Designing a nanobody against a helical face of a CdiI immunity protein

A helical surface that mixes hydrocarbon with charge poses a chemical problem: a binder must cover the nonpolar groups without taking water from charged ones and leaving them unpartnered. The surface here belongs to a CdiI immunity protein domain-containing protein from Pelomonas sp. Root1217, and the binder is a 124-residue nanobody. All structures and binding effects described are computed estimates, which experiments would have to confirm.

Target sequence: MKPESSYLASLGELATLKSTIGGWYHQDAYLDFETDDDIWRSIVEGRDGDEMRRLTAQIVDLLLREDHEVLGLWNTHAHSHRLDDANEAREFFGAMLKFFKGAAK

Starting nanobody: EVQLVESGGGLVQPGGSLRLSCAASGRTLSDDFMGWYRQAPGKGRELVAGIFSLFGLIGYADSVKGRFTISRDNAKNTLYLQMNSLRPEDTAVYYCAFASIDLSSNTFRIYRYWGQGTLVTVSS

Folding the sequences together gives this model.
């Protein structure tokens, strides 16, 4: 099944999430960082509080969507590697969300 | 079983107001997220307002910020969306969504519930 449209409003377009994935999961991400925790820490350090709140909300929104949208967001915007199934993508974004929750004050 | 029923949609002139309601029936659930989505004809579904209780956060899409207010009444198990200063571009079917998000332990689990929608038309 194909998504009816790729159009998204600012919160529902997931623009902050897309730019974050594209910017931090570049082709050399794992040369610059040893672990995903290191990347996620860098994201927290590189975003202000409003951006982090928006990012966190967008991850929740993504995780409410269908499997192909979750997998597709990663595979379209990450340049470091592809993921092969939606469960893997959901677990990745879930772990990211958990990390950001622990970093929020 | 949880069932969500939206109401309060209708036809309104630009600049007008509407209040949407989303009544949840069935078991009381942990509501880590409660939100309103909308879908205009030929467009994708978009989140317009959310209560992200997991993070103590309320968020709004930029296009509705300052005009829409999300709120809940726990005693009535009901989510509301107050829509003011309505514009023709707000025309859409509005859906409520509830979610329980389990971040404990080694597994990630999410339980999602959607309503059937209520139509809002903003037109002269």
């Amino acid at each position: 099944m194909k998504p009816e449209s790729s159009y998204l409003a600012s919160l529902g377009e997931l623009a902050t999430l897309k730019s974050t994935i594209g910017g931090w999961y570049h082709q050399d991400a794992y040369l610059d960082f040893e672990t995903d925790d290191d990347i996620w820490r860098s994201i927290v350090e590189g975003r202000d509080g409003d951006e982090m709140r928006r990012l966190t909300a967008q991850i929740v929104d993504l995780l409410l969507r269908e499997d192909h949208e979750v997998l597709g967001l990663w595979n379209t915007h990450a340049h470091s590697h592809r993921l092969d199934d939606a469960n893997e993508a959901r677990e990745f974004f879930g772990a990211m969300l958990k990390f950001f929750k622990g970093a929020a004050k | 079983e949880v069932q969500l029923v939206e109401s309060g949609g209708g036809l309104v002139q630009p600049g007008g107001s509407l209040r949407l309601s989303c009544a949840a029936s069935g078991r009381t659930l942990s509501d880590d997220f409660m939100g309103w989505y909308r879908q205009a004809p030929g467009k994708g579904r978009e989140l317009v307002a959310g209560i992200f209780s997991l993070f103590g956060l309320i968020g709004y899409a930029d296009s509705v910020k300052g005009r829409f207010t999300i709120s809940r009444d726990n005693a009535k198990n009901t989510l509301y969306l107050q829509m003011n200063s309505l514009r023709p571009e707000d025309t859409a079917v509005y859906y409520c969504a509830f979610a329980s998000i389990d971040l404990s332990s080694n597994t990630f689990r999410i339980y999602r519930y959607w309503g059937q929608g209520t139509l809002v038309t903003v037109s002269s």

Residues are numbered sequentially along each chain, not by an antibody scheme. The nanobody's three variable loops are CDR1, CDR2 and CDR3, and its scaffold is the framework. Each trial makes one or more replacements in the reference, the best-ranked design up to that point, which at first is the starting nanobody.

1. Ala99 to Tyr alters the base of CDR3, where the alanine only grazes the target's Leu64. The variant ranks worse and is dropped. No reliable binding arrangement emerges, so new contacts cannot be assigned. A phenol ring may be too large for a space that holds a methyl group.

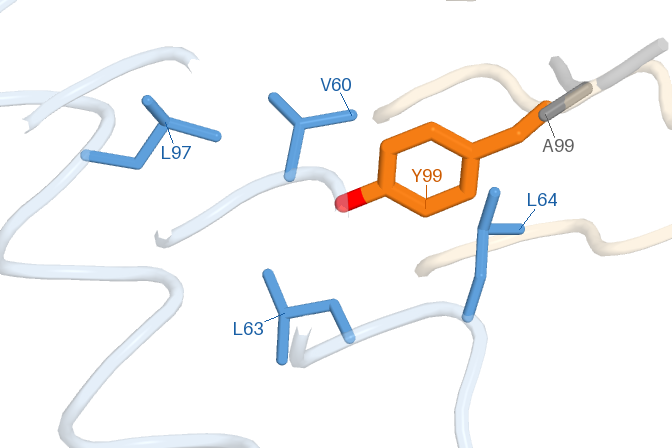
Ala99 to Tyr near the target's Val60, Leu63, Leu64 and Leu97, with the old side chain gray, the new one orange and target residues blue. Here and below, any dashes link polar atoms that lie close in one sampled model; the text goes by what most predictions agree on, which may be fewer bonds.

2. Phe33 to Ile in CDR1 is combined with Phe55 to Asn in CDR2. The first ring rests on the target's Val60 and Leu64, the second on its Thr56, Leu97 and Lys101. Predicted affinity is far lower, and the reference stands. The variant cannot be placed with confidence. Losing two aromatic rings plausibly uncovers too much nonpolar surface, although their separate costs are unknown.

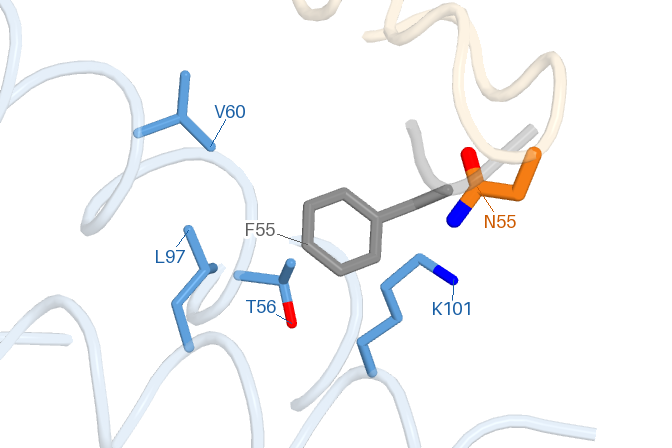
Phe55 to Asn, laid onto the earlier design's pose, with the target's Thr56, Val60, Leu97 and Lys101.

3. Leu103 to Asp changes a CDR3 residue that lies against the target's Lys98 and Lys101 and hydrogen-bonds to Lys98 through its backbone. The ranking is about the same, so leucine stays. Aspartate keeps both interactions with Lys98 and forms a salt bridge with Lys101, while the binder's Ile101 loses touch with the target's Val60. The new charge pair may only repay the lost nonpolar contact and the cost of shedding water.

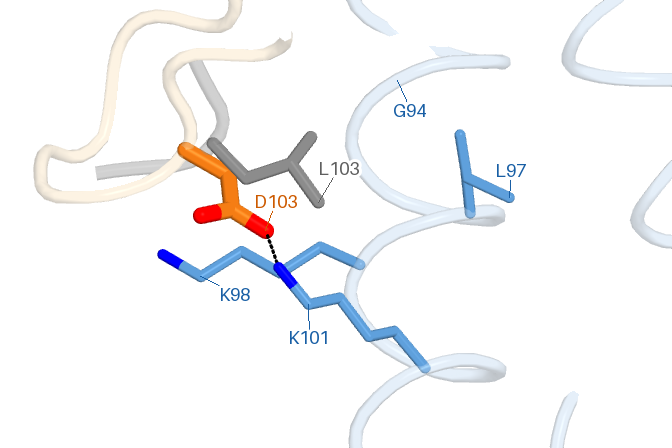
Leu103 to Asp beside the target's Gly94, Leu97, Lys98 and Lys101.

4. Phe52 to Met and Gly59 to Ser both fall in CDR2. The phenylalanine covers the target's Ala57 and Val60, and the glycine just brushes its Leu11. This variant is a far poorer predicted binder and is set aside. Its position on the target is uncertain. Flexible methionine may be a weak substitute for a flat ring, or serine may crowd a spot suited to glycine.

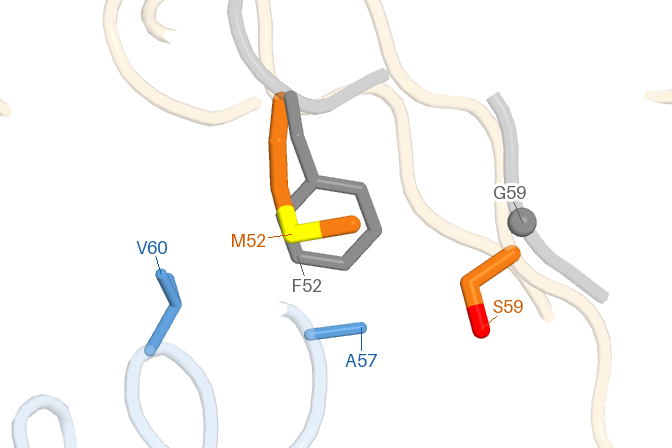
Phe52 to Met and Gly59 to Ser, shown with the target's Ala57 and Val60.

5. Ser100 to Arg replaces a CDR3 residue with no lasting target contact. The design ranks far better and becomes the reference. Arginine makes no lasting contact either, though framework Trp114 now reaches the target's Leu64. The contacts do not explain so large a change; an indirect effect on the shape of CDR3 is one possibility.

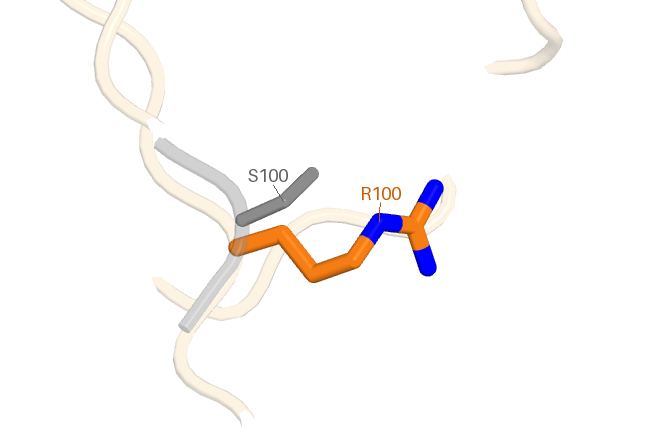
Ser100 to Arg, with no target residue close enough to be drawn.

6. Phe33 to Arg acts alone on the CDR1 ring that covers the target's Val60 and Leu64. The replacement is expected to hurt greatly and is not kept. No dependable model of the complex results. Those aliphatic side chains offer nothing to a buried positive charge, which probably accounts for the loss. Together with trial 2, this suggests that position 33 needs a broad nonpolar side chain.

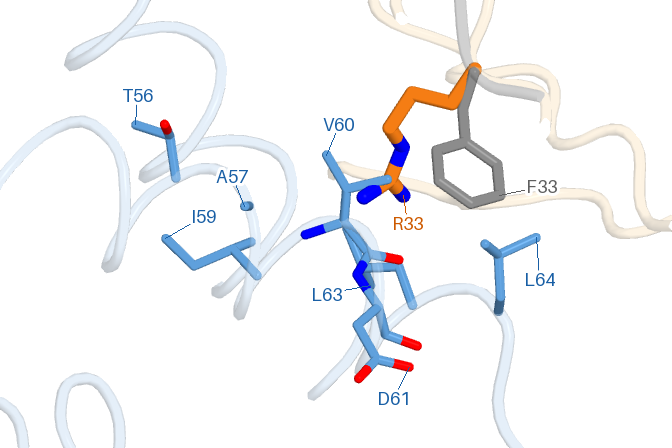
Phe33 to Arg, laid onto the earlier design's pose, among target residues including Val60, Asp61, Leu63 and Leu64.

7. Ser105 to Gly, Phe108 to Trp and Arg112 to Leu all lie in CDR3. The backbone of Ser105 hydrogen-bonds to the target's Lys98, and Phe108 sits on its Leu63 and Gly94. Arg112 touches Leu64, hydrogen-bonds to the target backbone from Leu63 to Arg65, and lies near the like-charged Arg90. The combination ranks worse, leaving the reference unchanged.

Glycine keeps the backbone bond, tryptophan extends to the target's Arg90 and Glu91, and leucine retains only the Leu64 contact. The binder's Phe55 and Leu103 gain contacts, but its Phe33 leaves Val60 and framework Tyr37 loses a hydrogen bond to the target's Asp61. Gains around the edge may not make up for losses at the center.

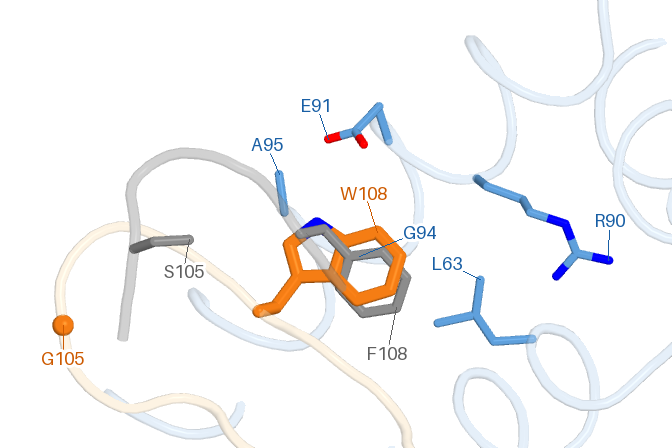
Phe108 to Trp and Ser105 to Gly, with the target's Leu63, Arg90, Glu91 and Gly94.

8. Phe55 to Val and Leu57 to Tyr are made together in CDR2. Phe55 contacts the target's Thr56, Leu97 and Lys101, while Leu57 touches only its Arg53. Predicted affinity is higher, and both replacements enter the reference. The binder shifts, bringing valine against Thr56 and Ala57 and tyrosine along Arg53, Arg54 and Ala57. Its Phe52 gains contact with Asp61, while contacts with the target's Met1 and Leu11 disappear. A tyrosine ring can lie along arginine side chains while leaving its hydroxyl in water, which may help, but neither replacement is tested alone.

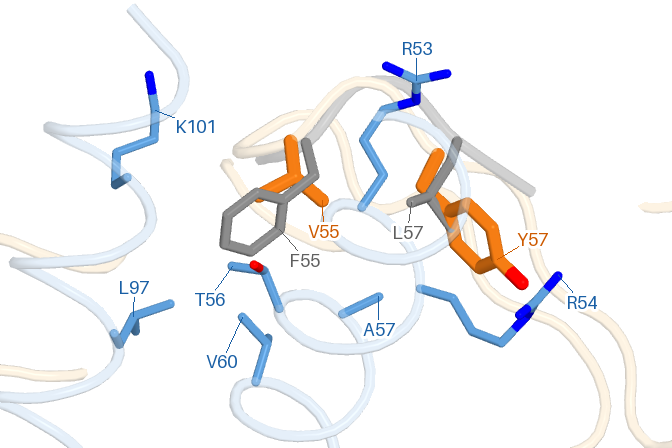
Leu57 to Tyr and Phe55 to Val, with target residues including Arg53, Arg54, Thr56 and Ala57.

9. Ser105 to Asp revisits the CDR3 residue whose backbone bonds to the target's Lys98. Predicted affinity is essentially unchanged, and serine is retained. Aspartate makes the same bond and adds no salt bridge. Since serine, glycine and aspartate all preserve this interaction, the side chain seems to matter little.

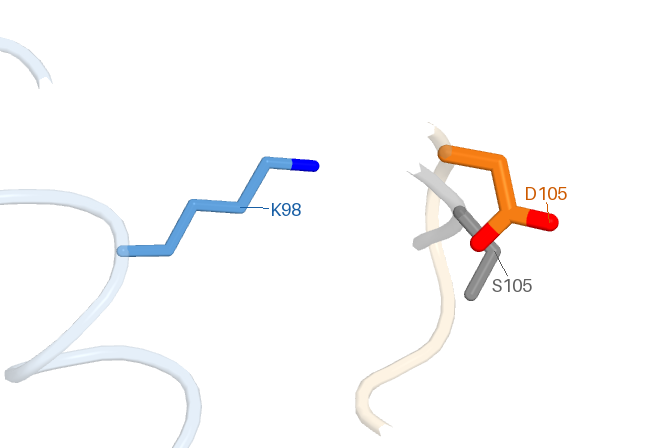
Ser105 to Asp beside the target's Lys98.

10. Leu54 to Gln in CDR2 accompanies Leu103 to Arg and Phe108 to Leu in CDR3. Leu54 touches the target's Lys101, Leu103 meets its Leu97, Lys98 and Lys101, and Phe108 covers its Leu63 and Gly94. The trio ranks far worse and is discarded. The modelled complex is too uncertain to give contacts. Arginine may be repelled by the two lysines, and the other replacements reduce nonpolar surface, so any of the three could contribute.

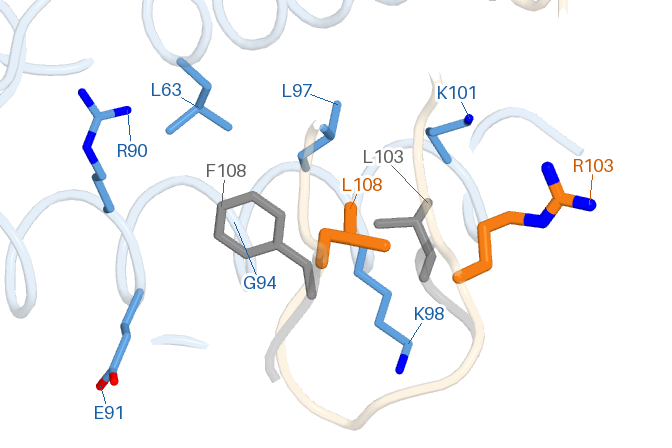
Phe108 to Leu and Leu103 to Arg, with target residues including Leu63, Gly94, Lys98 and Lys101.

11. Thr28 to Ile changes a CDR1 residue that has no persistent contact with the target. The two designs rank about equally, and threonine remains. Isoleucine also stays clear of the target, so its extra hydrocarbon presumably has nothing to cover.

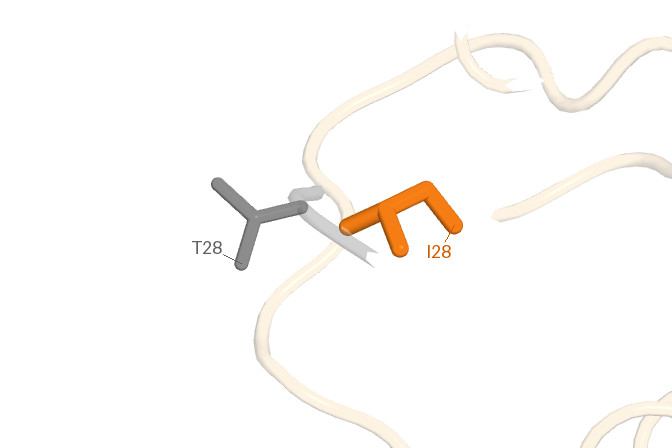
Thr28 to Ile, with no target residue near enough to appear.

12. Val55 to Glu in CDR2 comes with Phe108 to Ser and Arg112 to Met in CDR3. Val55 touches the target's Thr56 and Ala57, and Phe108 its Leu63 and Gly94. Arg112 lies on Leu64, near Arg90, and bonds to the backbone of Leu63 and Arg65. The result is a far poorer predicted binder, and none of the replacements is kept. The binder moves, all three new side chains make only glancing contact, and its Tyr37 loses both the Asp61 hydrogen bond and the Leu64 contact. Making two nonpolar positions polar probably loosens the whole interface.

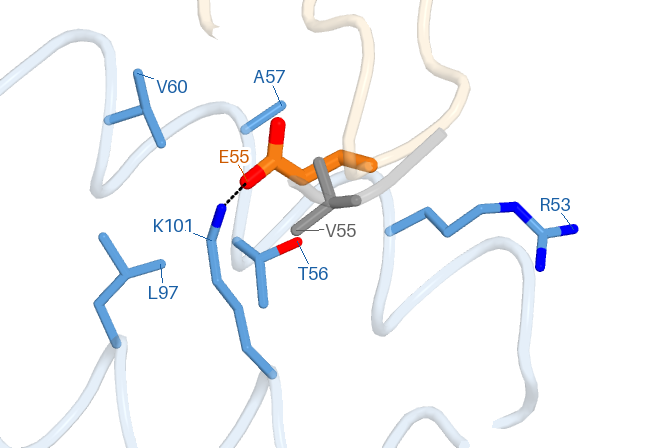
Val55 to Glu, with target residues including Arg53, Thr56 and Ala57.

13. Tyr57 to Asp in CDR2 is joined by Leu103 to Met and Asn106 to Ala in CDR3. Tyr57 spans the target's Arg53, Arg54 and Ala57, Leu103 meets its Leu97, Lys98 and Lys101, and Asn106 skims Lys98. Predicted affinity is much lower, so the reference holds. In a shifted complex, methionine reproduces the leucine's contacts, alanine makes no stable one, and aspartate scarcely reaches Arg53. The binder's Ile110 also leaves the target's Leu64. Loss of the tyrosine ring is the likeliest cause, suggesting that an opposite charge near the arginines cannot replace close contact with them.

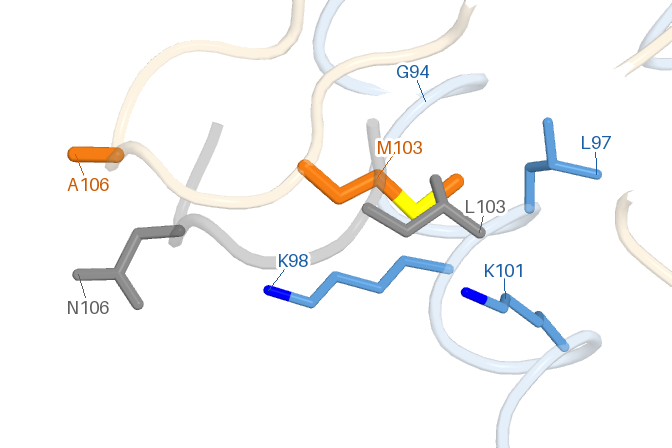
Leu103 to Met and Asn106 to Ala, with the target's Gly94, Leu97, Lys98 and Lys101.

14. Leu54 to Ile exchanges isomers at the CDR2 position touching the target's Lys101. The predicted effect is negligible, and the reference keeps leucine. Isoleucine makes the same contact, so either shape apparently suits the hydrocarbon stem of the lysine.

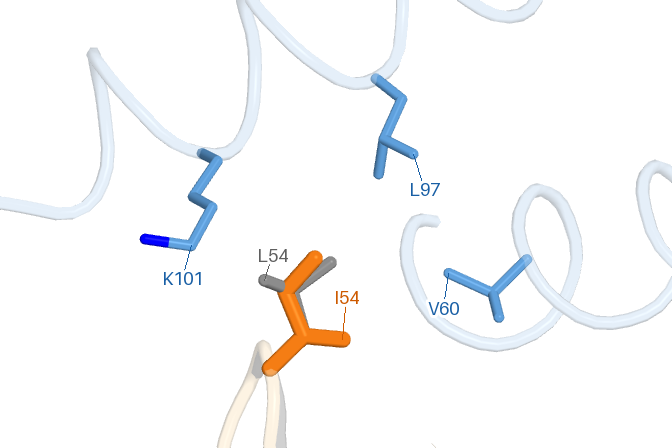
Leu54 to Ile near the target's Val60, Leu97 and Lys101.

15. Leu54 to Ile returns, now with Ile110 to Met and Arg112 to Asp in CDR3. Leu54 touches the target's Lys101, and Ile110 its Leu63 and Leu64. Arg112 still contacts Leu64 and bonds to the neighboring backbone, close to the target's Arg90. This design ranks better, and all three replacements pass into the reference.

Isoleucine and methionine keep their predecessors' partners. Aspartate retains the Leu64 contact without the backbone bonds, and the binder's Phe52 leaves Asp61. Because Leu54 to Ile alone is neutral, the gain probably comes from position 110, position 112 or both. Methionine may fit the leucines more closely, and aspartate removes a likely repulsion with Arg90. Variants with Leu or Met at 112 also lack the positive charge yet rank worse, perhaps because both alter Phe108 as well.

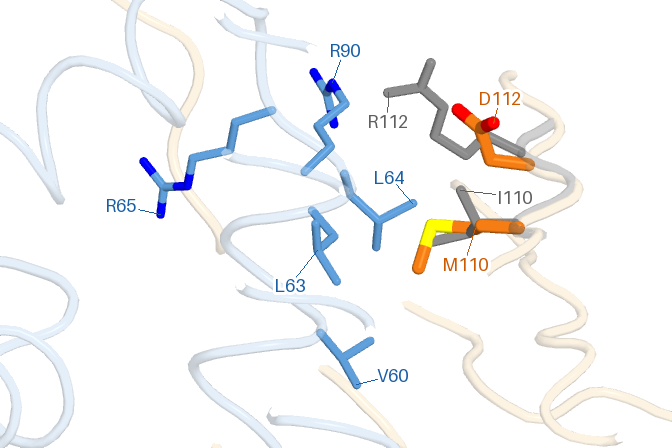
Arg112 to Asp and Ile110 to Met, with target residues including Leu63, Leu64, Arg65 and Arg90.

16. Ile101 to Phe enlarges a CDR3 side chain lying against the target's Val60 and Leu97. The variant ranks far worse and is not adopted. Phenylalanine keeps Leu97 but trades Val60 for Gly94, and the binder shifts toward the target's Ser10 and Leu11. Framework Tyr37 loses its hold on Asp61 and Leu64. The ring seems too bulky here, levering the binder off its central contacts.

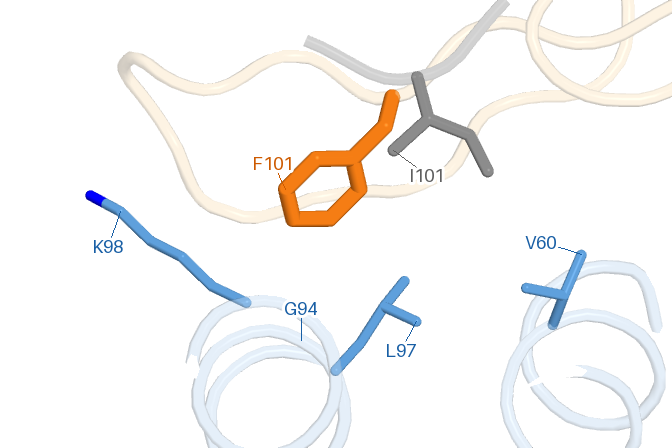
Ile101 to Phe among the target's Val60, Gly94, Leu97 and Lys98.

The best design overall is the reference from trial 15. It carries Leu54 to Ile, Phe55 to Val, Leu57 to Tyr, Ser100 to Arg, Ile110 to Met and Arg112 to Asp. It is a far better predicted binder than the starting nanobody, and its interface is modelled with confidence.

Final nanobody: EVQLVESGGGLVQPGGSLRLSCAASGRTLSDDFMGWYRQAPGKGRELVAGIFSIVGYIGYADSVKGRFTISRDNAKNTLYLQMNSLRPEDTAVYYCAFARIDLSSNTFRMYDYWGQGTLVTVSS

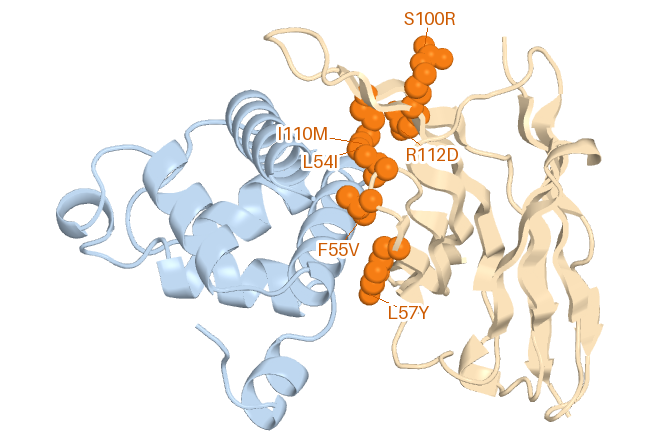
The whole final complex, with the target pale blue, the binder pale orange and side chains that differ from the start as orange spheres.

Against this target, the predictions favor close nonpolar cover of Val60, Leu63, Leu64 and Leu97. The binder supplies it with aromatic rings at 33, 52 and 108, a compact isoleucine at 101 and an aliphatic chain at 110, supported by Trp114. Its Tyr37 adds a hydrogen bond to the target's Asp61, and all three variants seen to lose that bond rank worse.

At the charged rim, the predictions favor the pairing of Val55 and Tyr57 along the target's Arg53 to Ala57, with leucine or isoleucine at 54 against Lys101. Binder positions 103 and 105 hold the target's Lys98 through their backbones, and each tolerates aspartate. Arg100 is favored for reasons the contacts leave open, and Asp112 in company with Met110. The changes to avoid are extra bulk at 99 or 101, arginine at 33, and combinations that strip the rings from 33, 52, 57 or 108.